Biochemist: The target is transcription elongation factor GreA from Dehalococcoides mccartyi: MVEKIPMTASGYKKLEDELSTLKVKRIDVIEEMRLAAMDKDMRENAPYHAAKEQRGQIEGRIKEIEHELKYADVSEYTDTNTSKVNMGSTVKLRDPKNGECCTYTLVSPKEIEPLKGKISASSPIGKAVFNRNKGEQIEIEVPSGTLQYIIEDISF

The starting antibody Fv, numbered sequentially along each chain, is: VH: EVQLVQSGAEVKKPGESLKISCKGSGYTFTDYWIGWVRQMPGKGLEWMGYIWPGDSNTRYSPSFQGQVTISADKSISTAYLQWSSLKASDTAMYYCAKQRYSHRPFDYWGQGTLVTVSS VL: DIVMTQSPDSLAVSLGERATINCKSSQSVLYSSNDKNYLAWYQQKPGQPPKLLIYHASTRESGVPDRFSGSGSGTDFTLTISSLQAEDVAVYYCQQYYSTPYTFGQGTKVEIK

Predicted structure:
């Protein structure tokens, strides 16, 4: 079974752009290391070690992105199963106790912005709503207990 | 915009080696799987395998494992299909194709490379 | 390996009439976690490479005419051409991309009656 990493088309594009930027940044950092290593006064070569650490972080992030792109399972609003919550869906949840509503959008991990309601499919809310229909009652497990909501609306 | 341009037709004898190419343009070559599909004369389509050009991760159909080599040169955005020793049964049309995304079918296809192997 | 079996092997249809092609997989190509069927339909006209028509069983690729539709789920799938046009003369293939090795059906040749 091949790994499947859910994301949106915009999430995929953002990862591609970050990867391109990091590859350019990697070239610059390798040059900084080369220039620092040419310093005839090699006592405590702090610029070299700083660049080396930065390169390690860049290489690690590059590997992460390449893995995510290689196994991405992209969803778009034009998918034929638009009646169910999917990647890229915006869901309106209603608390049946008081009628209050909240809105969340399922996005790729890179696009997560919790304060703007952009959440991952692996979050407690994301897991509860994924592949569900309008009108379904869902339960969300949080540290403070179990929350109940009704899917009021699904849009893209 | 997106194009996959394959190398030209080949006429070969059994036992000869061959490497055919597929050059991708109009997209980020290293960010999409590119595969090879065989079509024997008058027959259907057969998936041979694919490669992720970014790291050269390659997967073959069991029917073709050990029979061909799939490779890529990402510096020139080119994928390759290679035989070390051709057989008459290798006579076919060979297509390269890219996936739109992982876990999606092939949305762009090369024009095909006809390989004829005869004595 | 998932075996894809198409029926019929060939089909002759009058212009403007409906053409129906069936595809059966030896295993389910439905991924229950996301309710996607990893099944595609391709058209191959004489002398041309294959062209993607339908993916995820029922989603038309951009630029594909509305007369082409896909249906089915799990193991049984159908490609329908609602009103056959002269330019639809081709061989049609189904393909699963649920798991490697990816596999195609044997093809269905569609001709004008």
């Amino acid at each position: 079974m091949v790994e499947k990493i859910p994301m949106t088309a915009s999430g995929y594009k953002k990862l591609e752009d970050e990867l391109s930027t990091l590859k350019v940044k990697r070239i610059d950092v390798i040059e900084e290391m080369r220039l620092a290593a040419m310093d005839k006064d090699m006592r405590e070569n702090a610029p070299y070690h700083a660049a080396k650490e930065q390169r390690g972080q860049i290489e690690g992030r590059i590997k992460e992105i390449e893995h995510e792109l290689k196994y991405a399972d992209v969803s778009e609003y034009t998918d034929t199963n638009t009646s169910k919550v999917n990647m890229g869906s915006t869901v309106k949840l209603r608390d049946p106790k008081n009628g209050e509503c909240c809105t969340y959008t399922l996005v790729s991990p890179k696009e997560i912005e919790p304060l703007k309601g952009k959440i991952s499919a692996s979050s407690p809310i994301g897991k509860a709503v994924f592949n569900r229909n309008k009108g379904e009652q869902i339960e969300i497990e949080v540290p403070s207990g179990t929350l109940q909501y009704i899917i009021e609306d699904i849009s893209f | 915009e997106v194009q996959l341009v394959q190398s030209g037709a080949e006429v070969k004898k059994p036992g000869e080696s061959l490497k055919i190419s597929c050059k991708g343009s109009g997209y980020t070559f290293t960010d999409y799987w590119i595969g090879w599909v065989r079509q024997m004369p008058g027959k259907g389509l057969e998936w041979m395998g694919y490669i992720w050009p970014g790291d050269s991760n390659t997967r073959y159909s069991p029917s073709f494992q050990g029979q061909v080599t799939i490779s890529a040169d990402k510096s020139i955005s080119t994928a390759y299909l290679q035989w070390s020793s051709l057989k008459a049964s290798d006579t076919a049309m060979y297509y390269c194709a890219k996936q739109r995304y992982s876990h999606r079918p092939f949305d762009y296809w090369g024009q095909g490379t006809l390989v004829t192997v005869s004595s | 390996d998932i075996v894809m079996t198409q029926s019929p092997d060939s089909l002759a249809v009058s212009l403007g009439e409906r053409a129906t092609i069936n595809c059966k997989s030896s295993q389910s190509v439905l991924y229950s976690s996301n309710d996607k069927n990893y099944l595609a339909w391709y058209q191959q006209k004489p002398g041309q490479p294959p062209k993607l028509l339908i993916y995820h069983a029922s989603t038309r690729e951009s630029g594909v005419p509305d007369r082409f539709s896909g249906s089915g789920s799990g193991t049984d799938f159908t490609l329908t051409i609602s009103s056959l046009q002269a330019e639809d003369v081709a061989v049609y293939y189904c393909q699963q991309y649920y798991s490697t090795p990816y596999t195609f059906g044997q093809g269905t040749k569609v001709e004008i009656k």

Structural biologist: Every structure and binding outcome here comes from computation rather than experiment.

Biochemist: What does the first trial show, with leucine in place of light Ser58?

Structural biologist: Predicted affinity is essentially unchanged, so the starting design remains our template, the best so far. Neither side chain makes a lasting contact with GreA.

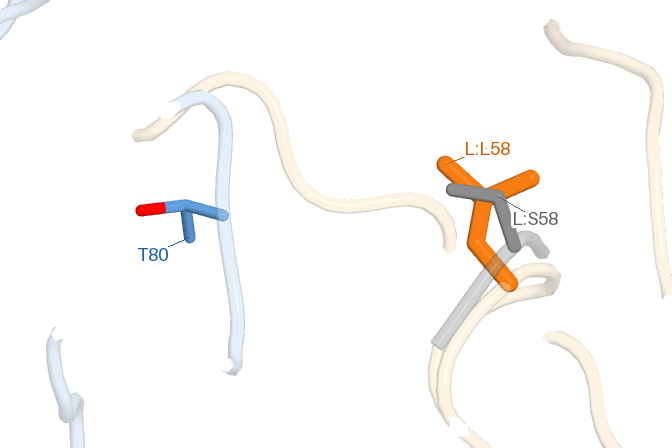
Leucine in place of light Ser58 near GreA's Thr80, with the old side chain gray, the new one orange and the target blue. Dashes in these pictures mark polar contacts in a single prediction; the description keeps to bonds found in a majority of the models.

Biochemist: And arginine in place of heavy Ser102?

Structural biologist: That is predicted to weaken binding greatly. Serine hydrogen-bonds to the target backbone at Leu69 and Lys70 and rests against Tyr71. Arginine, probably too large for so close an approach, leaves no reliable model of the complex.

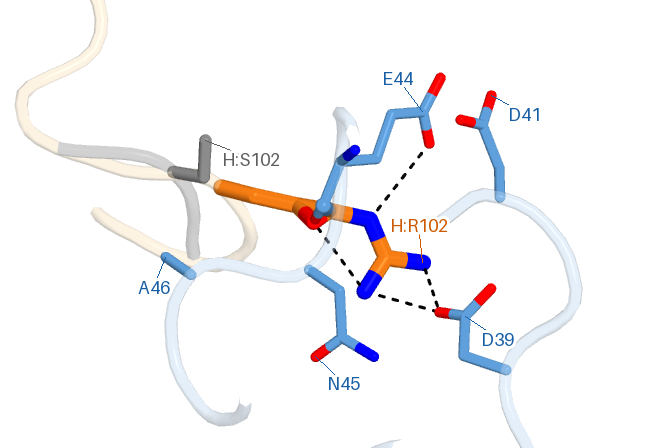
Arginine in place of heavy Ser102, template superimposed, with GreA's Asp39, Asp41 and Glu44.

Biochemist: What about glutamate in place of heavy Asn57?

Structural biologist: Expected affinity stays level, and we keep the template. Asparagine only grazes GreA's Lys70 and Tyr71. Glutamate lies against that lysine and forms a salt bridge, yet brings no clear benefit.

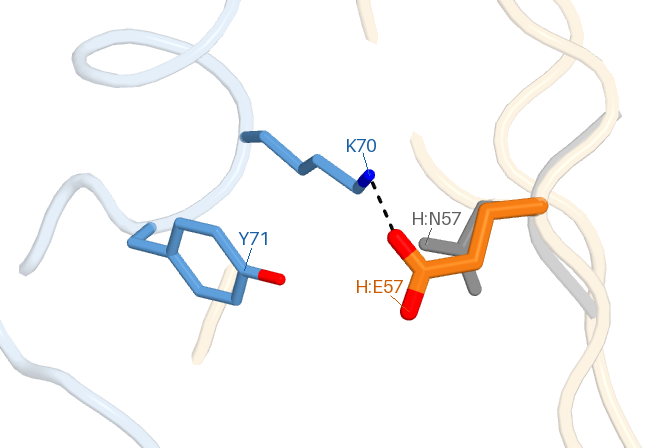
Glutamate in place of heavy Asn57, with GreA's Lys70 and Tyr71.

Biochemist: And aspartate in place of heavy Asn57?

Structural biologist: This mutation is expected to enhance affinity, and it joins the template. As with glutamate, a salt bridge forms to GreA's Lys70, and heavy Arg59 gains a hydrogen bond to the target's Tyr71. The contacts don't explain the difference between the acids, though the shorter one may lose less freedom on binding.

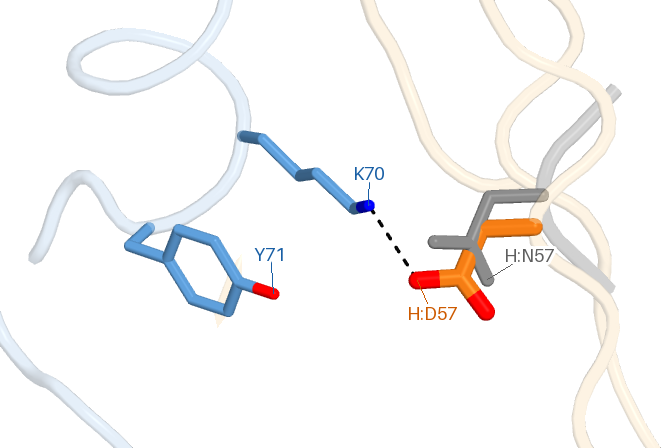
Aspartate in place of heavy Asn57, with GreA's Lys70 and Tyr71.

Biochemist: How does alanine in place of heavy Arg59 fare?

Structural biologist: It is expected to reduce affinity sharply. Arginine sits near the like charge of GreA's Lys70, but it also supplies that hydrogen bond to Tyr71. With alanine the antibody's placement becomes uncertain, suggesting that arginine's contribution outweighs the repulsion.

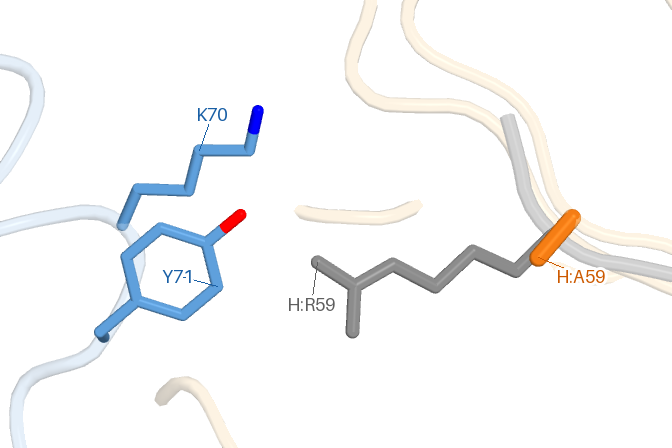
Alanine in place of heavy Arg59, with GreA's Lys70 and Tyr71.

Biochemist: What happens with methionine in place of heavy Asp31?

Structural biologist: Little change in binding is predicted, so aspartate stays. It touches GreA's Glu16 and Leu69 and bonds to Tyr12 through its own backbone, but it puts two negative charges close together. Methionine removes that charge and lies against the target's Leu19 and Leu69. However, the backbone bond goes, and heavy Tyr32 loses its contacts with GreA's Tyr12 and Glu16, so the gains and losses may cancel.

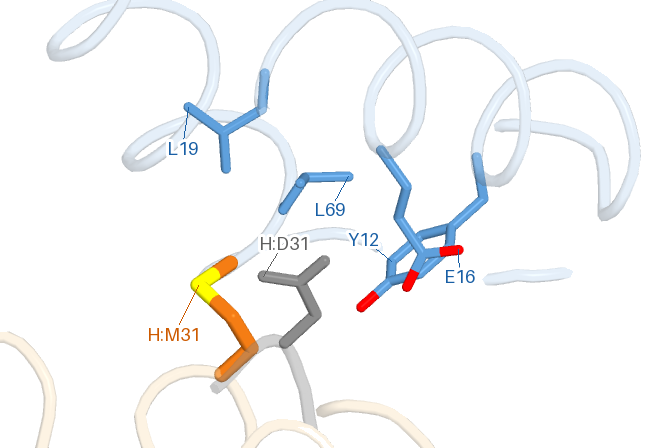
Methionine in place of heavy Asp31, with GreA's Tyr12, Glu16, Leu19 and Leu69.

Biochemist: What of tyrosine in place of heavy Asp57?

Structural biologist: The mutation is predicted to weaken binding severely. It removes the acid paired with GreA's Lys70, and no dependable bound arrangement emerges. Since neutral asparagine is tolerated here, the ring's bulk probably matters as well as the lost charge.

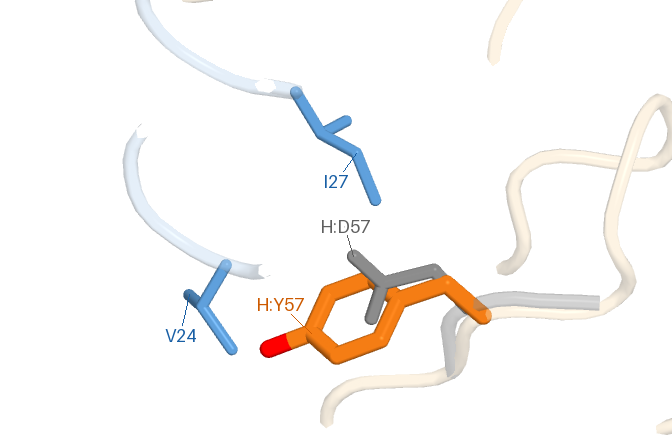
Tyrosine in place of heavy Asp57, template superimposed, with GreA's Val24 and Ile27.

Biochemist: The next trial has serine in place of heavy Asp31. What follows?

Structural biologist: Affinity is expected to hold steady, and the template stands. Serine drops the charge and keeps the backbone bond to GreA's Tyr12 and the contact with Glu16, but no longer reaches Leu69. Heavy Thr28 and Thr30 gain hydrogen bonds to the target, while light Asn34 and Asp35 lose contacts. Removing the repulsion alone seems insufficient.

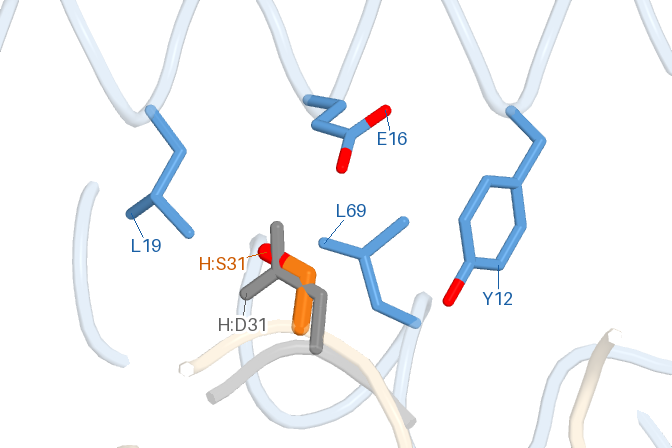
Serine in place of heavy Asp31, with GreA's Tyr12, Glu16, Leu19 and Leu69.

Biochemist: And threonine in place of heavy Asp31?

Structural biologist: Threonine is predicted to strengthen binding and is carried forward. It preserves the backbone bond to GreA's Tyr12 and the fit against Glu16 and Leu69, while replacing the repulsion with a hydrogen bond to Glu16. Having both a hydroxyl and a methyl group probably suits this partly charged, partly hydrophobic patch.

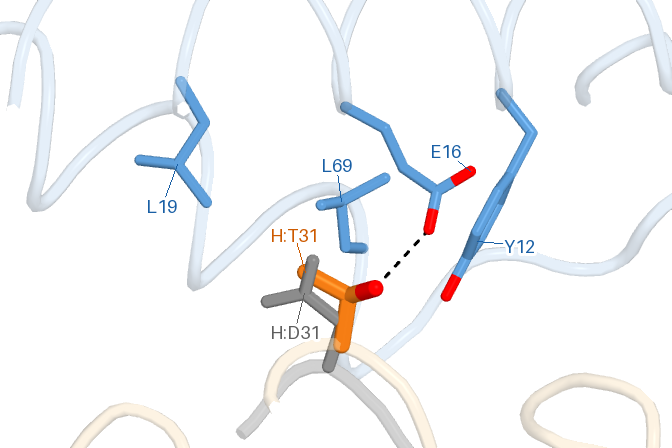
Threonine in place of heavy Asp31, with GreA's Tyr12, Glu16, Leu19 and Leu69.

Biochemist: What does aspartate in place of heavy His103 do?

Structural biologist: Predicted binding is about the same, so histidine remains. It leans on GreA's Val2, Lys4 and Asp73 and hydrogen-bonds to the backbone of Glu3 and Tyr71. Aspartate bonds to the target's Val74 backbone instead, but sits against the like-charged Asp73, which may offset any gain.

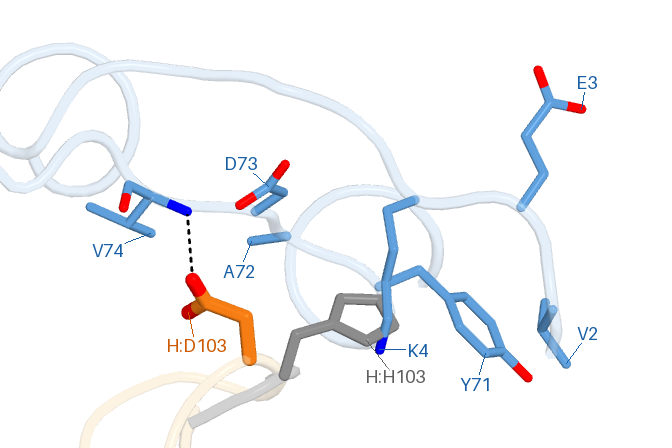
Aspartate in place of heavy His103, with GreA's Lys4, Tyr71, Asp73 and Val74.

Biochemist: How about tyrosine in place of heavy Gly54?

Structural biologist: A large reduction in affinity is expected. Glycine just brushes GreA's Glu66, and with tyrosine the complex cannot be modelled convincingly. So slight a contact doesn't account for the loss; the loop may need glycine's small size or backbone flexibility.

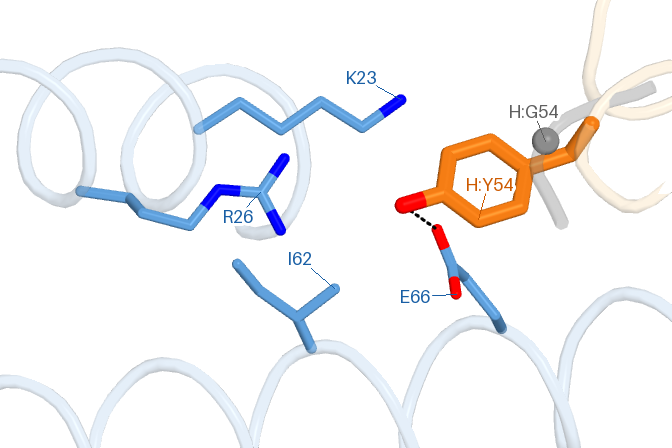
Tyrosine in place of heavy Gly54, with GreA's Lys23, Arg26, Ile62 and Glu66.

Biochemist: And asparagine in place of heavy His103?

Structural biologist: That is expected to enhance affinity, and the template takes it on. Like aspartate, it trades histidine's backbone bonds for one to GreA's Val74, but its neutral amide also hydrogen-bonds to Asp73, which plausibly makes the difference. Nearby, heavy Ser102 and light Tyr31 gain hydrogen bonds to the target's Lys4, while light Lys36 loses its links to GreA's Asp73 and Ser75.

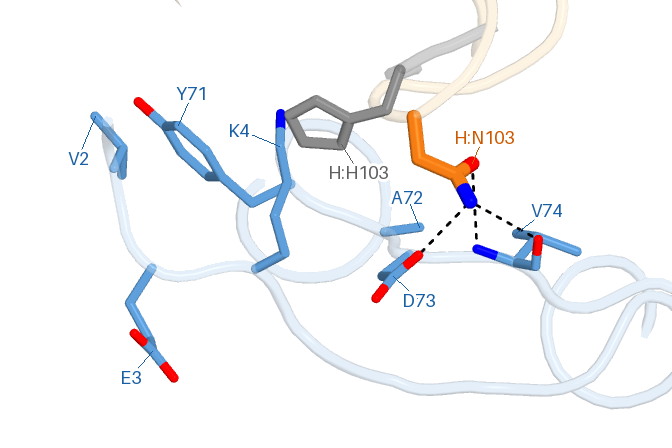
Asparagine in place of heavy His103, with GreA's Lys4, Tyr71, Asp73 and Val74.

Biochemist: What comes of glutamate in place of heavy Asp55?

Structural biologist: Binding is predicted to weaken drastically. Aspartate forms a salt bridge with GreA's Lys70, whereas glutamate yields no trustworthy binding geometry. The charge is the same, so the extra length is the likely problem.

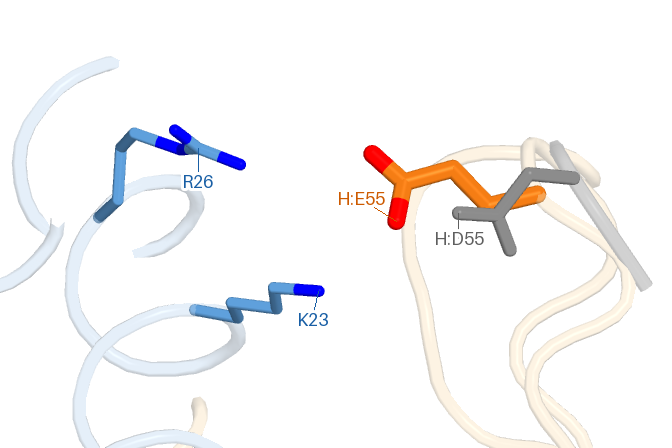
Glutamate in place of heavy Asp55, template superimposed, with GreA's Lys23 and Arg26.

Biochemist: And aspartate in place of light Tyr98?

Structural biologist: This too is expected to reduce affinity greatly. Tyrosine rests against GreA's Met1, and with aspartate the prediction finds no convincing position for the antibody. A small acid probably cannot replace the ring's packing, though one contact hardly explains so large an effect.

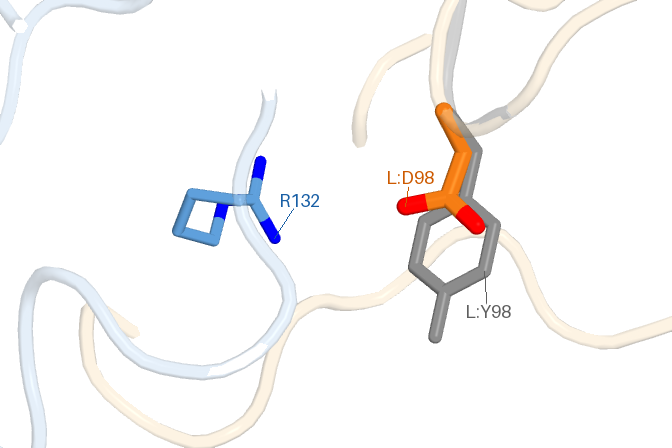
Aspartate in place of light Tyr98, template superimposed, with GreA's Arg132.

Biochemist: Which design comes out best overall?

Structural biologist: The one with heavy Thr31, Asp57 and Asn103, which together are predicted to strengthen binding greatly over the start: VH: EVQLVQSGAEVKKPGESLKISCKGSGYTFTTYWIGWVRQMPGKGLEWMGYIWPGDSDTRYSPSFQGQVTISADKSISTAYLQWSSLKASDTAMYYCAKQRYSNRPFDYWGQGTLVTVSS VL: DIVMTQSPDSLAVSLGERATINCKSSQSVLYSSNDKNYLAWYQQKPGQPPKLLIYHASTRESGVPDRFSGSGSGTDFTLTISSLQAEDVAVYYCQQYYSTPYTFGQGTKVEIK

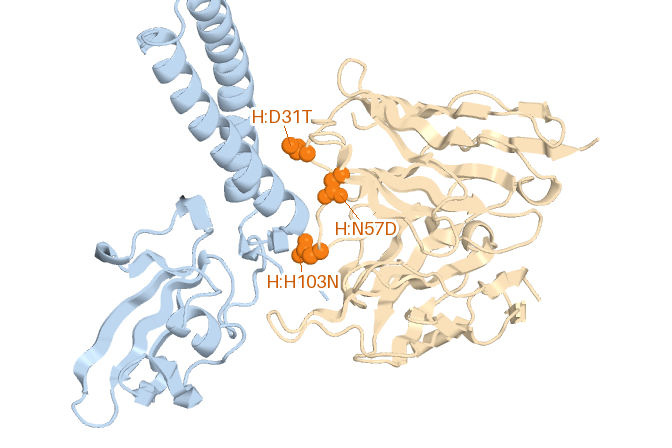
The final complex, with GreA pale blue, the antibody pale orange and the side chains that differ from the start as orange spheres.

Biochemist: So what does this target want from a binder?

Structural biologist: The predictions favor surrounding GreA's Lys70 with short acids at heavy positions 55 and 57, alongside heavy Trp33 and Trp52, with heavy Arg59 bonding to the target's Tyr71. Opposite GreA's Glu16 and Asp73, they favor compact, neutral hydrogen-bond donors that also pack well: heavy Thr31 and Asn103, respectively. Tyrosines supply further contact, with heavy Tyr32 and Tyr101 on the target's Tyr12, and light Tyr31, Tyr38 and Tyr98 around its N-terminus.

They argue against bulky side chains at heavy positions 54, 57 and 102, lengthening heavy Asp55, trimming heavy Arg59 to alanine, and putting aspartate in place of light Tyr98.